The starting design was a nanobody modelled against a response regulatory domain-containing protein from Micromonosporaceae. The structures and outcomes described here are computed predictions, and none has been verified by experiment.

Target: MASRPRPLWYPAIAVTASSRIRQEVEQIEQQAGCDIDVTDSLPESRKSARRRPMIIIGTDLVGRVRKPLYCGGIVVVAALDPDDRRAIDHATRINAPHIVALPNGRQWLAAKLLQLMDSR

Starting nanobody: QVQLQESGGGLVQAGGSLRLSCAAAGRTFIIYVIGWFRQAPGKEREFVGTMDWSTGDTYYADSVKGRFIISRDNAKNTVYLQMNSLKPEDTAVYYCAAFVHEDNEFTLKVYWGQGTQVTVSS

Co-folded model of the target and the binder:
């Protein structure tokens, strides 16, 4: 443990005020074995974005993003409704390469985070 | 992986027409939504129109409704944007984007083309 290289990443960060998405983030932490910071502050998320392996932004807040999120890893839009047409528009505006529907996409998201943390 | 290639851009006079094409190629993939976005210099990328692949239903930005028509050729995995009654404000780089189920039906991956320039002169 002490001999491992220091990670270049901060924990992933979830940007949401939704209690349902926060519950999903807790499950993702457990499955991935990685901490995930949670905030409802876009300025806070932008401050550290380049050192984050993942930014998870909930559809509850993604509509307020006016500029692309420049994450060091990947940006994922998290939706509670898989057919949310607005999520597609929002993902393109912020250069988010992934959209995931929760809860059903939870395992995918945990596996993706673990891959990013291991490959750093 | 999905590769998208746009074509059909160019210079056209106001009031004219252009037809853009977007051909999708690659390994096995399931397109959920495919469509067109545009970006003028100094502006944010803007939604133009999309098509739900399974139903063929189309959706358009208000600024292009009635002038732009999305269609497809099922045999060629190709989507088209017919642009009619073009205005100088339609000048932009036009991008094709595909939203694809990659690993399961609960995730989408976005793939982008390289863009094609459309210039509408007065």

Residues are numbered sequentially along each chain, not by an antibody scheme. The nanobody's CDR3 lay along a target strand, with Phe106, Leu108 and Val110 making backbone hydrogen bonds to the target's Ala101, Ile99 and Pro97. Binder Val33, Phe37 and Phe99 covered a neighboring helix at target Ile88 and Thr92. Nearby, binder Tyr32 hydrogen-bonded to target Asp83, while binder Thr50, Asp52 and Tyr59 gathered around target Arg85. Each trial was compared with the template, meaning the best design so far.

## Trial 1: positions 32 and 99

Changing tyrosine 32 to asparagine and phenylalanine 99 to proline was flagged for a possible large loss of affinity. Tyr32 had reached target Asp83 and Ile88, and Phe99 had rested against target Ile88, Thr92 and Ile99. The variant had no reliable pose. Both replacements were shorter, and proline restricts the backbone, so either could have been responsible.

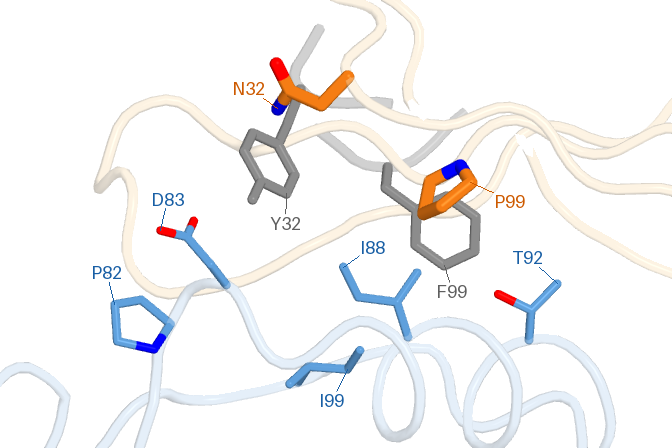
Binder tyrosine 32 to asparagine and phenylalanine 99 to proline near target Asp83, Ile88 and Ile99, with old side chains gray, new ones orange and target residues blue. The close-ups each come from a single predicted structure, whose polar contacts are dashed; the discussion ignores those that don't recur across predictions.

## Trial 2: positions 33, 50, 103 and 107

With valine 33 to lysine, threonine 50 to tyrosine, aspartate 103 to leucine and threonine 107 to tryptophan, the predicted interaction lost much of its strength. The original residues had contacted target Ile88, Arg85, Val100 and Trp108, but the variant could not be placed with confidence. A charge beside Ile88 or bulky rings replacing small threonines were plausible problems, though neither was tested separately.

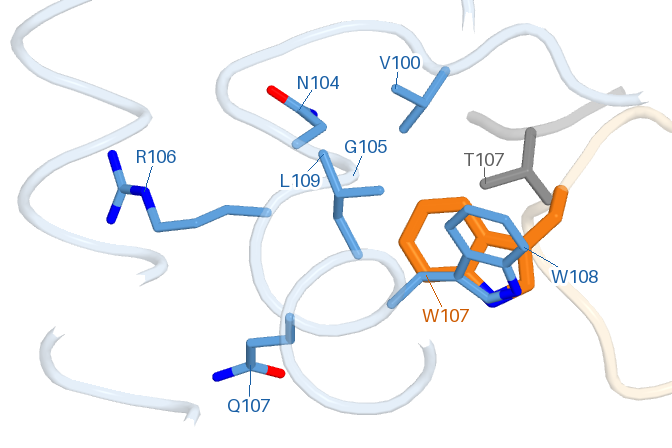
Binder threonine 107 to tryptophan, overlaid on the template's pose near target Val100, Asn104 and Trp108.

## Trial 3: positions 59, 102, 103 and 108

This variant combined tyrosine 59 to phenylalanine, glutamate 102 to arginine, aspartate 103 to tyrosine and leucine 108 to aspartate. Its modelled binding was judged far worse, and no dependable pose emerged. Tyr59 had leaned on target Arg85, Asp103 had hydrogen-bonded to target Trp108, and Glu102 had lacked a lasting contact. Replacing Leu108 with a charge beside hydrophobic target Ile99 was one possible cause.

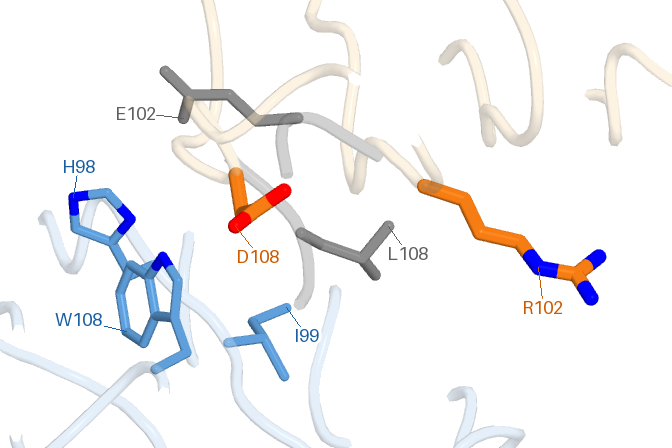
Binder leucine 108 to aspartate and glutamate 102 to arginine, overlaid on the template's pose near target His98, Ile99 and Trp108.

## Trial 4: position 32

Tyrosine 32 to methionine appeared to impair predicted binding severely. This change alone left the pose uncertain. Methionine could in principle pack against target Ile88, but it had no hydroxyl for Asp83, suggesting that hydrophobic contact was not enough here.

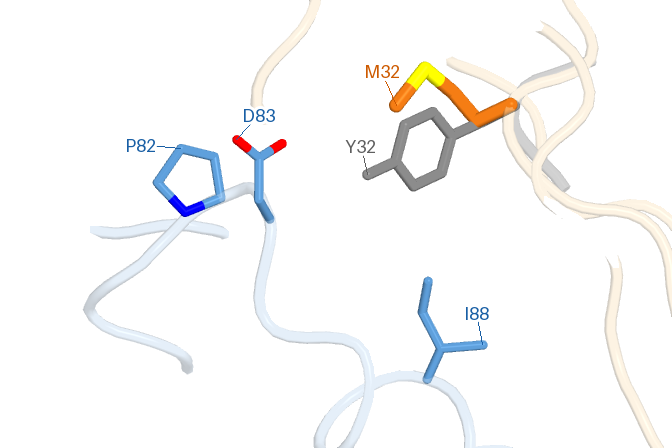
Binder tyrosine 32 to methionine beside target Pro82, Asp83 and Ile88.

## Trial 5: positions 52, 103, 104 and 108

Aspartate 52 to serine, aspartate 103 to serine, asparagine 104 to glycine and leucine 108 to valine together raised a flag for a possible steep drop in affinity. The template had used these positions for a salt bridge to target Arg85 and contacts with target Trp108 and Ile99, although binder Asn104 only grazed the target. No convincing pose remained. Every side chain shrank, so the losses may have accumulated.

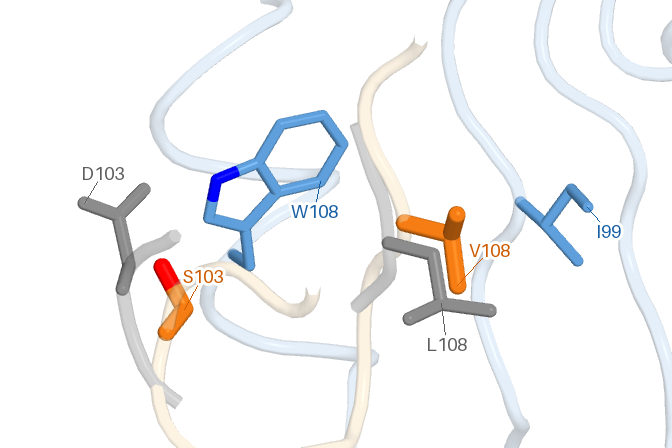
Binder leucine 108 to valine and aspartate 103 to serine near target Ile99 and Trp108.

## Trial 6: positions 32, 50, 106 and 108

The variant with tyrosine 32 to phenylalanine, threonine 50 to serine, phenylalanine 106 to tyrosine and leucine 108 to tyrosine was predicted to interact far more weakly than the template. Its placement was unresolved. Phe32 lacked the hydroxyl available to target Asp83, but the residues facing target Arg85, Ala101 and Ile99 changed too, so the cause stayed open.

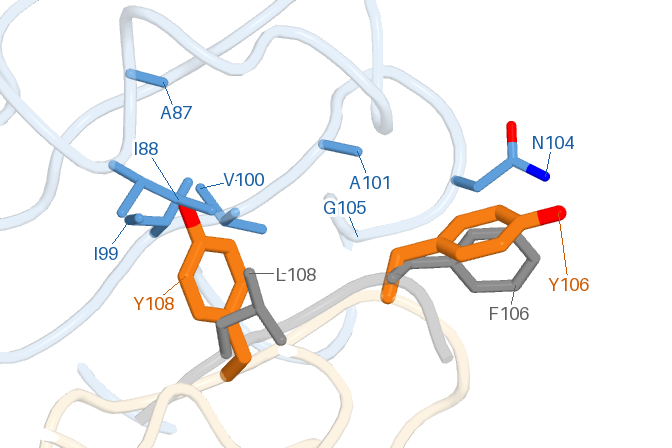
Binder phenylalanine 106 to tyrosine and leucine 108 to tyrosine, overlaid on the template's pose near target Ile88, Ile99, Ala101 and Asn104.

## Trial 7: position 108

The leucine 108 to tryptophan variant was judged better in predicted binding and became the template. Leucine had packed only against target Ile99. Tryptophan kept that contact and the backbone hydrogen bond, and also reached target Pro82, Val100 and Ala101. Its broad ring probably covered more of this nonpolar patch.

Elsewhere, binder Tyr32 gained a hydrogen bond to the target's Pro82 backbone, and framework Glu44 and Phe47 met target Arg66 and Asp89. In exchange, binder Tyr32 left Ile88, Phe99 left Thr92, and Asp103 lost its hydrogen bond to target Trp108.

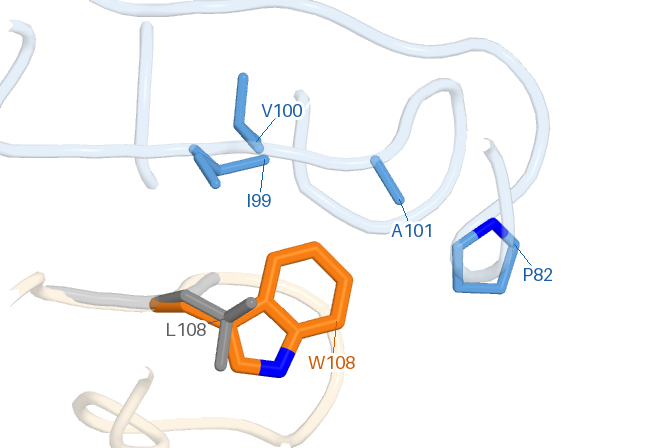
Binder leucine 108 to tryptophan among target Pro82, Ile99, Val100 and Ala101.

## Trial 8: positions 32 and 106

Tyrosine 32 to lysine with phenylalanine 106 to tyrosine appeared to damage modelled binding badly. Tyr32 had been hydrogen-bonding to target Pro82 and Asp83, while Phe106 lay against target Ala101 and Asn104. The variant found no trustworthy pose, and this pairing could not show which change mattered.

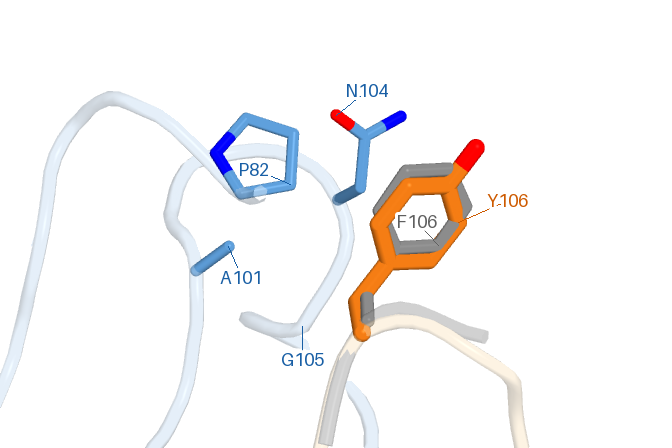
Binder phenylalanine 106 to tyrosine near target Ala101, Asn104 and Gly105.

## Trial 9: position 32

Tyrosine 32 to lysine alone was flagged for a possible major affinity loss. The pose was again uncertain, so lysine was sufficient to upset this template. It might have been expected to pair with target Asp83 in tyrosine's place, and the contacts did not explain the result.

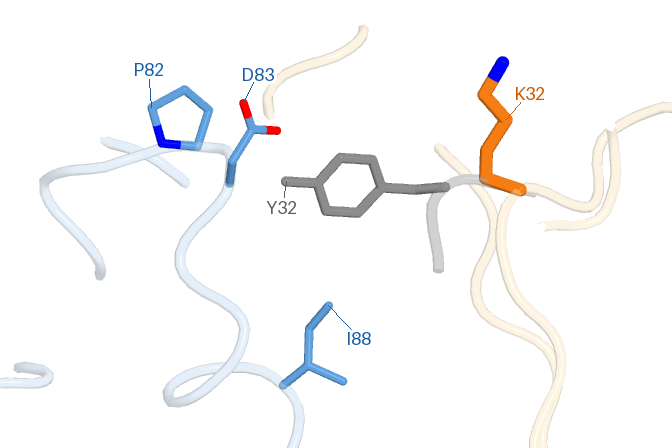
Binder tyrosine 32 to lysine beside target Pro82, Asp83 and Ile88.

## Trial 10: positions 52 and 109

With aspartate 52 to asparagine and lysine 109 to arginine, the computed interaction gained strength, and both changes were carried forward. Asp52 had by then only brushed target Arg85, so little was probably lost when Asn52 made no persistent contact. Arg109 kept lysine's packing on target His98 and added Pro97. Framework Phe37 also reached target Asp89, and Trp112 reached Asn95 and Ala96. The broader contact may have helped, but neither change was isolated.

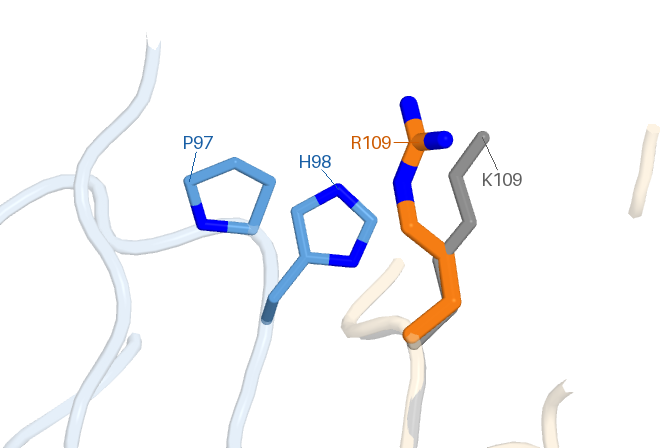
Binder lysine 109 to arginine beside target Pro97 and His98.

## Trial 11: positions 50, 59, 99 and 109

The next variant carried threonine 50 to serine, tyrosine 59 to serine, phenylalanine 99 to tyrosine and arginine 109 to methionine. Its predicted binding was rated much poorer, with no settled pose. The serines trimmed both remaining partners of target Arg85, Tyr99 brought a hydroxyl toward target Ile88 and Ile99, and Met109 replaced the arginine lying on Pro97 and His98. Any of these could have contributed.

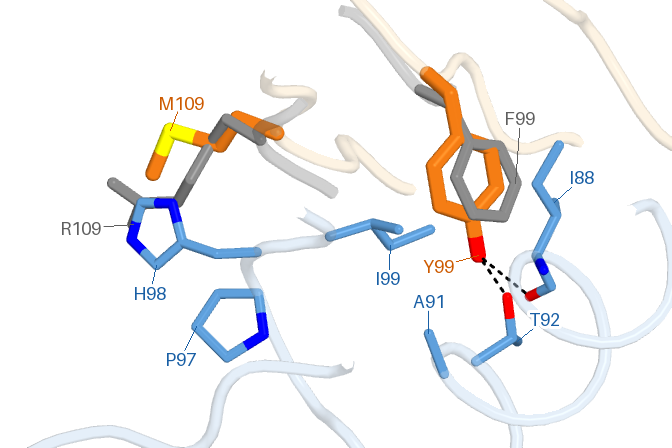
Binder phenylalanine 99 to tyrosine and arginine 109 to methionine near target Ile88, Pro97, His98 and Ile99.

## Trial 12: position 106

Phenylalanine 106 to tyrosine appeared to have essentially no effect on predicted binding, and the template stayed. Both rings packed against target Ala101 and Asn104 and kept the backbone hydrogen bond to Ala101. The hydroxyl seemed tolerated without adding a contact.

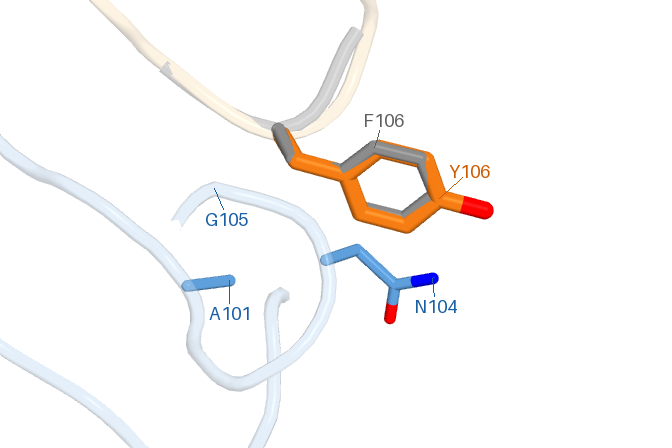
Binder phenylalanine 106 to tyrosine beside target Ala101, Asn104 and Gly105.

## Trial 13: positions 32, 101, 106 and 108

Tyrosine 32 to lysine, histidine 101 to tyrosine, phenylalanine 106 to tyrosine and tryptophan 108 to leucine were flagged for a possible affinity gain, and all four entered the template. Lys32 kept the hydrogen bond to the target's Pro82 backbone and formed a salt bridge with Asp83. Leu108 gave up target Pro82 and Ala101 but held Ile99. Tyr106 preserved its predecessor's contacts, and position 101 still made no steady ones. Binder Glu102 gained a hydrogen bond to target Trp108, while Phe47 lost contact with Arg85.

Lysine had fared poorly alongside binder Trp108 in trials 8 and 9. Since positions 32 and 108 could both reach target Pro82, the smaller leucine may have left lysine room. However, positions 52, 101 and 109 also differed from those trials, so this remained an inference.

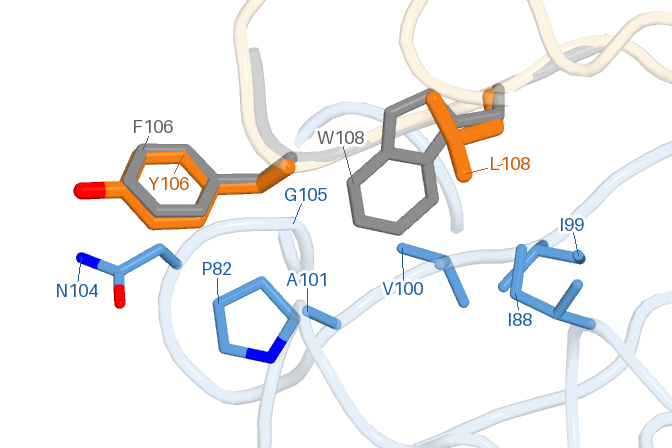
Binder tryptophan 108 to leucine and phenylalanine 106 to tyrosine near target Pro82, Ile99, Ala101 and Asn104.

## Trial 14: position 108

The leucine 108 to arginine variant lost a great deal of predicted strength against the template. Leucine had sat against target Ile99, whereas arginine gave no credible pose. A charged group was probably costly in a space that had accepted leucine and tryptophan.

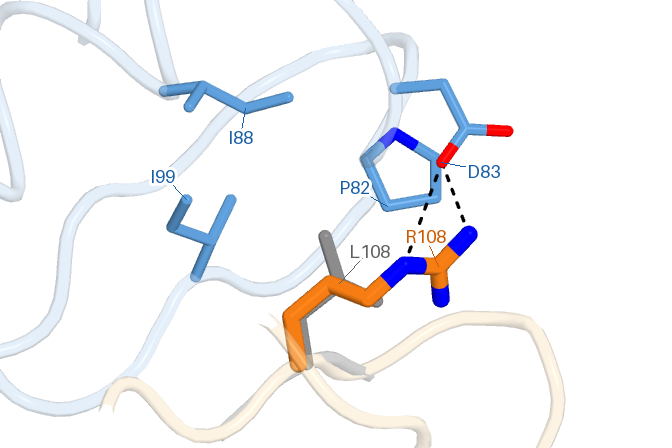
Binder leucine 108 to arginine near target Pro82, Asp83, Ile88 and Ile99.

## Trial 15: positions 33, 99, 107 and 110

This variant joined valine 33 to threonine, phenylalanine 99 to leucine, threonine 107 to lysine and valine 110 to isoleucine. Its modelled binding was judged far worse. Thr33 only skimmed target Ile88, Leu99 kept Ile99 but lost Ile88, and Lys107 kept target Trp108 but lost Val100. Ile110 retained the backbone bond to target Pro97, while its packing moved from Pro97 and Ile99 to Thr92.

Framework Glu44 and Arg45 also lost packing on target Arg66, Thr92 and Arg93. New contacts from binder Phe37 to Ile88 and Tyr59 to Arg86 apparently did not compensate for the thinner hydrophobic packing.

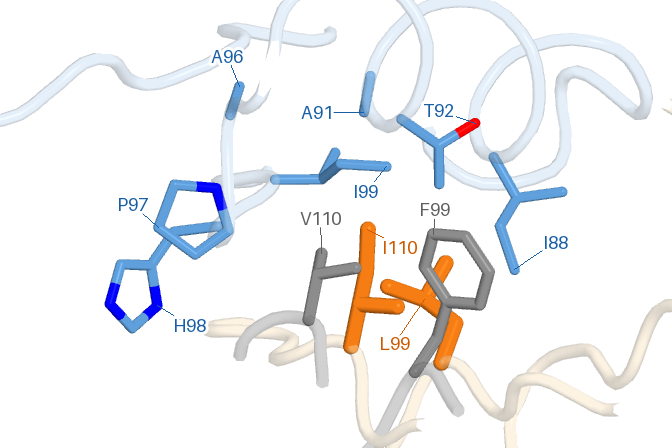
Binder valine 110 to isoleucine and phenylalanine 99 to leucine near target Ile88, Thr92, Pro97 and Ile99.

## The final design and what the target favors

The best design came from trial 13 and was predicted to bind far better than the start, with a confidently modelled interface. It differed by Lys32, Asn52, Tyr101, Tyr106 and Arg109.

Final nanobody: QVQLQESGGGLVQAGGSLRLSCAAAGRTFIIKVIGWFRQAPGKEREFVGTMNWSTGDTYYADSVKGRFIISRDNAKNTVYLQMNSLKPEDTAVYYCAAFVYEDNEYTLRVYWGQGTQVTVSS

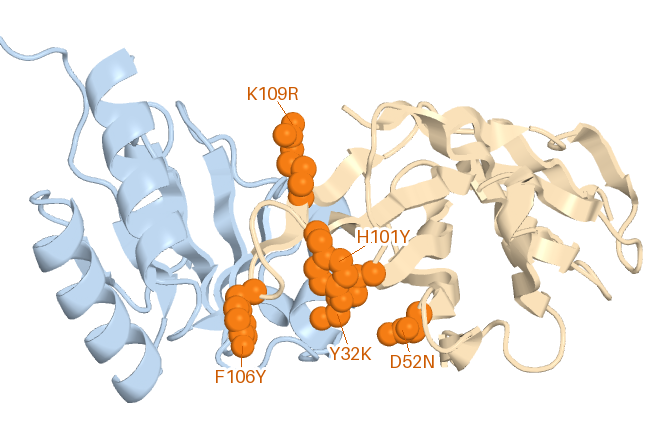
The whole final complex, with the target pale blue, the binder pale orange and side chains that differ from the start as orange spheres.

The predictions favored a CDR3 paired with the target's Pro97 to Ala101 stretch through the backbones of binder residues 106, 108 and 110. Position 108 suited leucine or tryptophan against target Ile99, and position 106 accepted phenylalanine or tyrosine. Position 32 favored a long hydrogen-bond donor reaching target Pro82 and Asp83, either tyrosine or, in the final design's surroundings, lysine.

With less direct evidence, the models favored keeping binder Val33 and Phe99 over target Ile88, Thr107 and Val110 along the strand, and Thr50 and Tyr59 around target Arg85. Framework Phe37, Arg45 and Trp112 covered target Thr92, and the salt bridge from position 52 appeared dispensable.

The predictions argued against a charge at 108, a nonpolar side chain at 32, lysine 32 paired with binder Trp108, and thinning several hydrophobic contacts at once.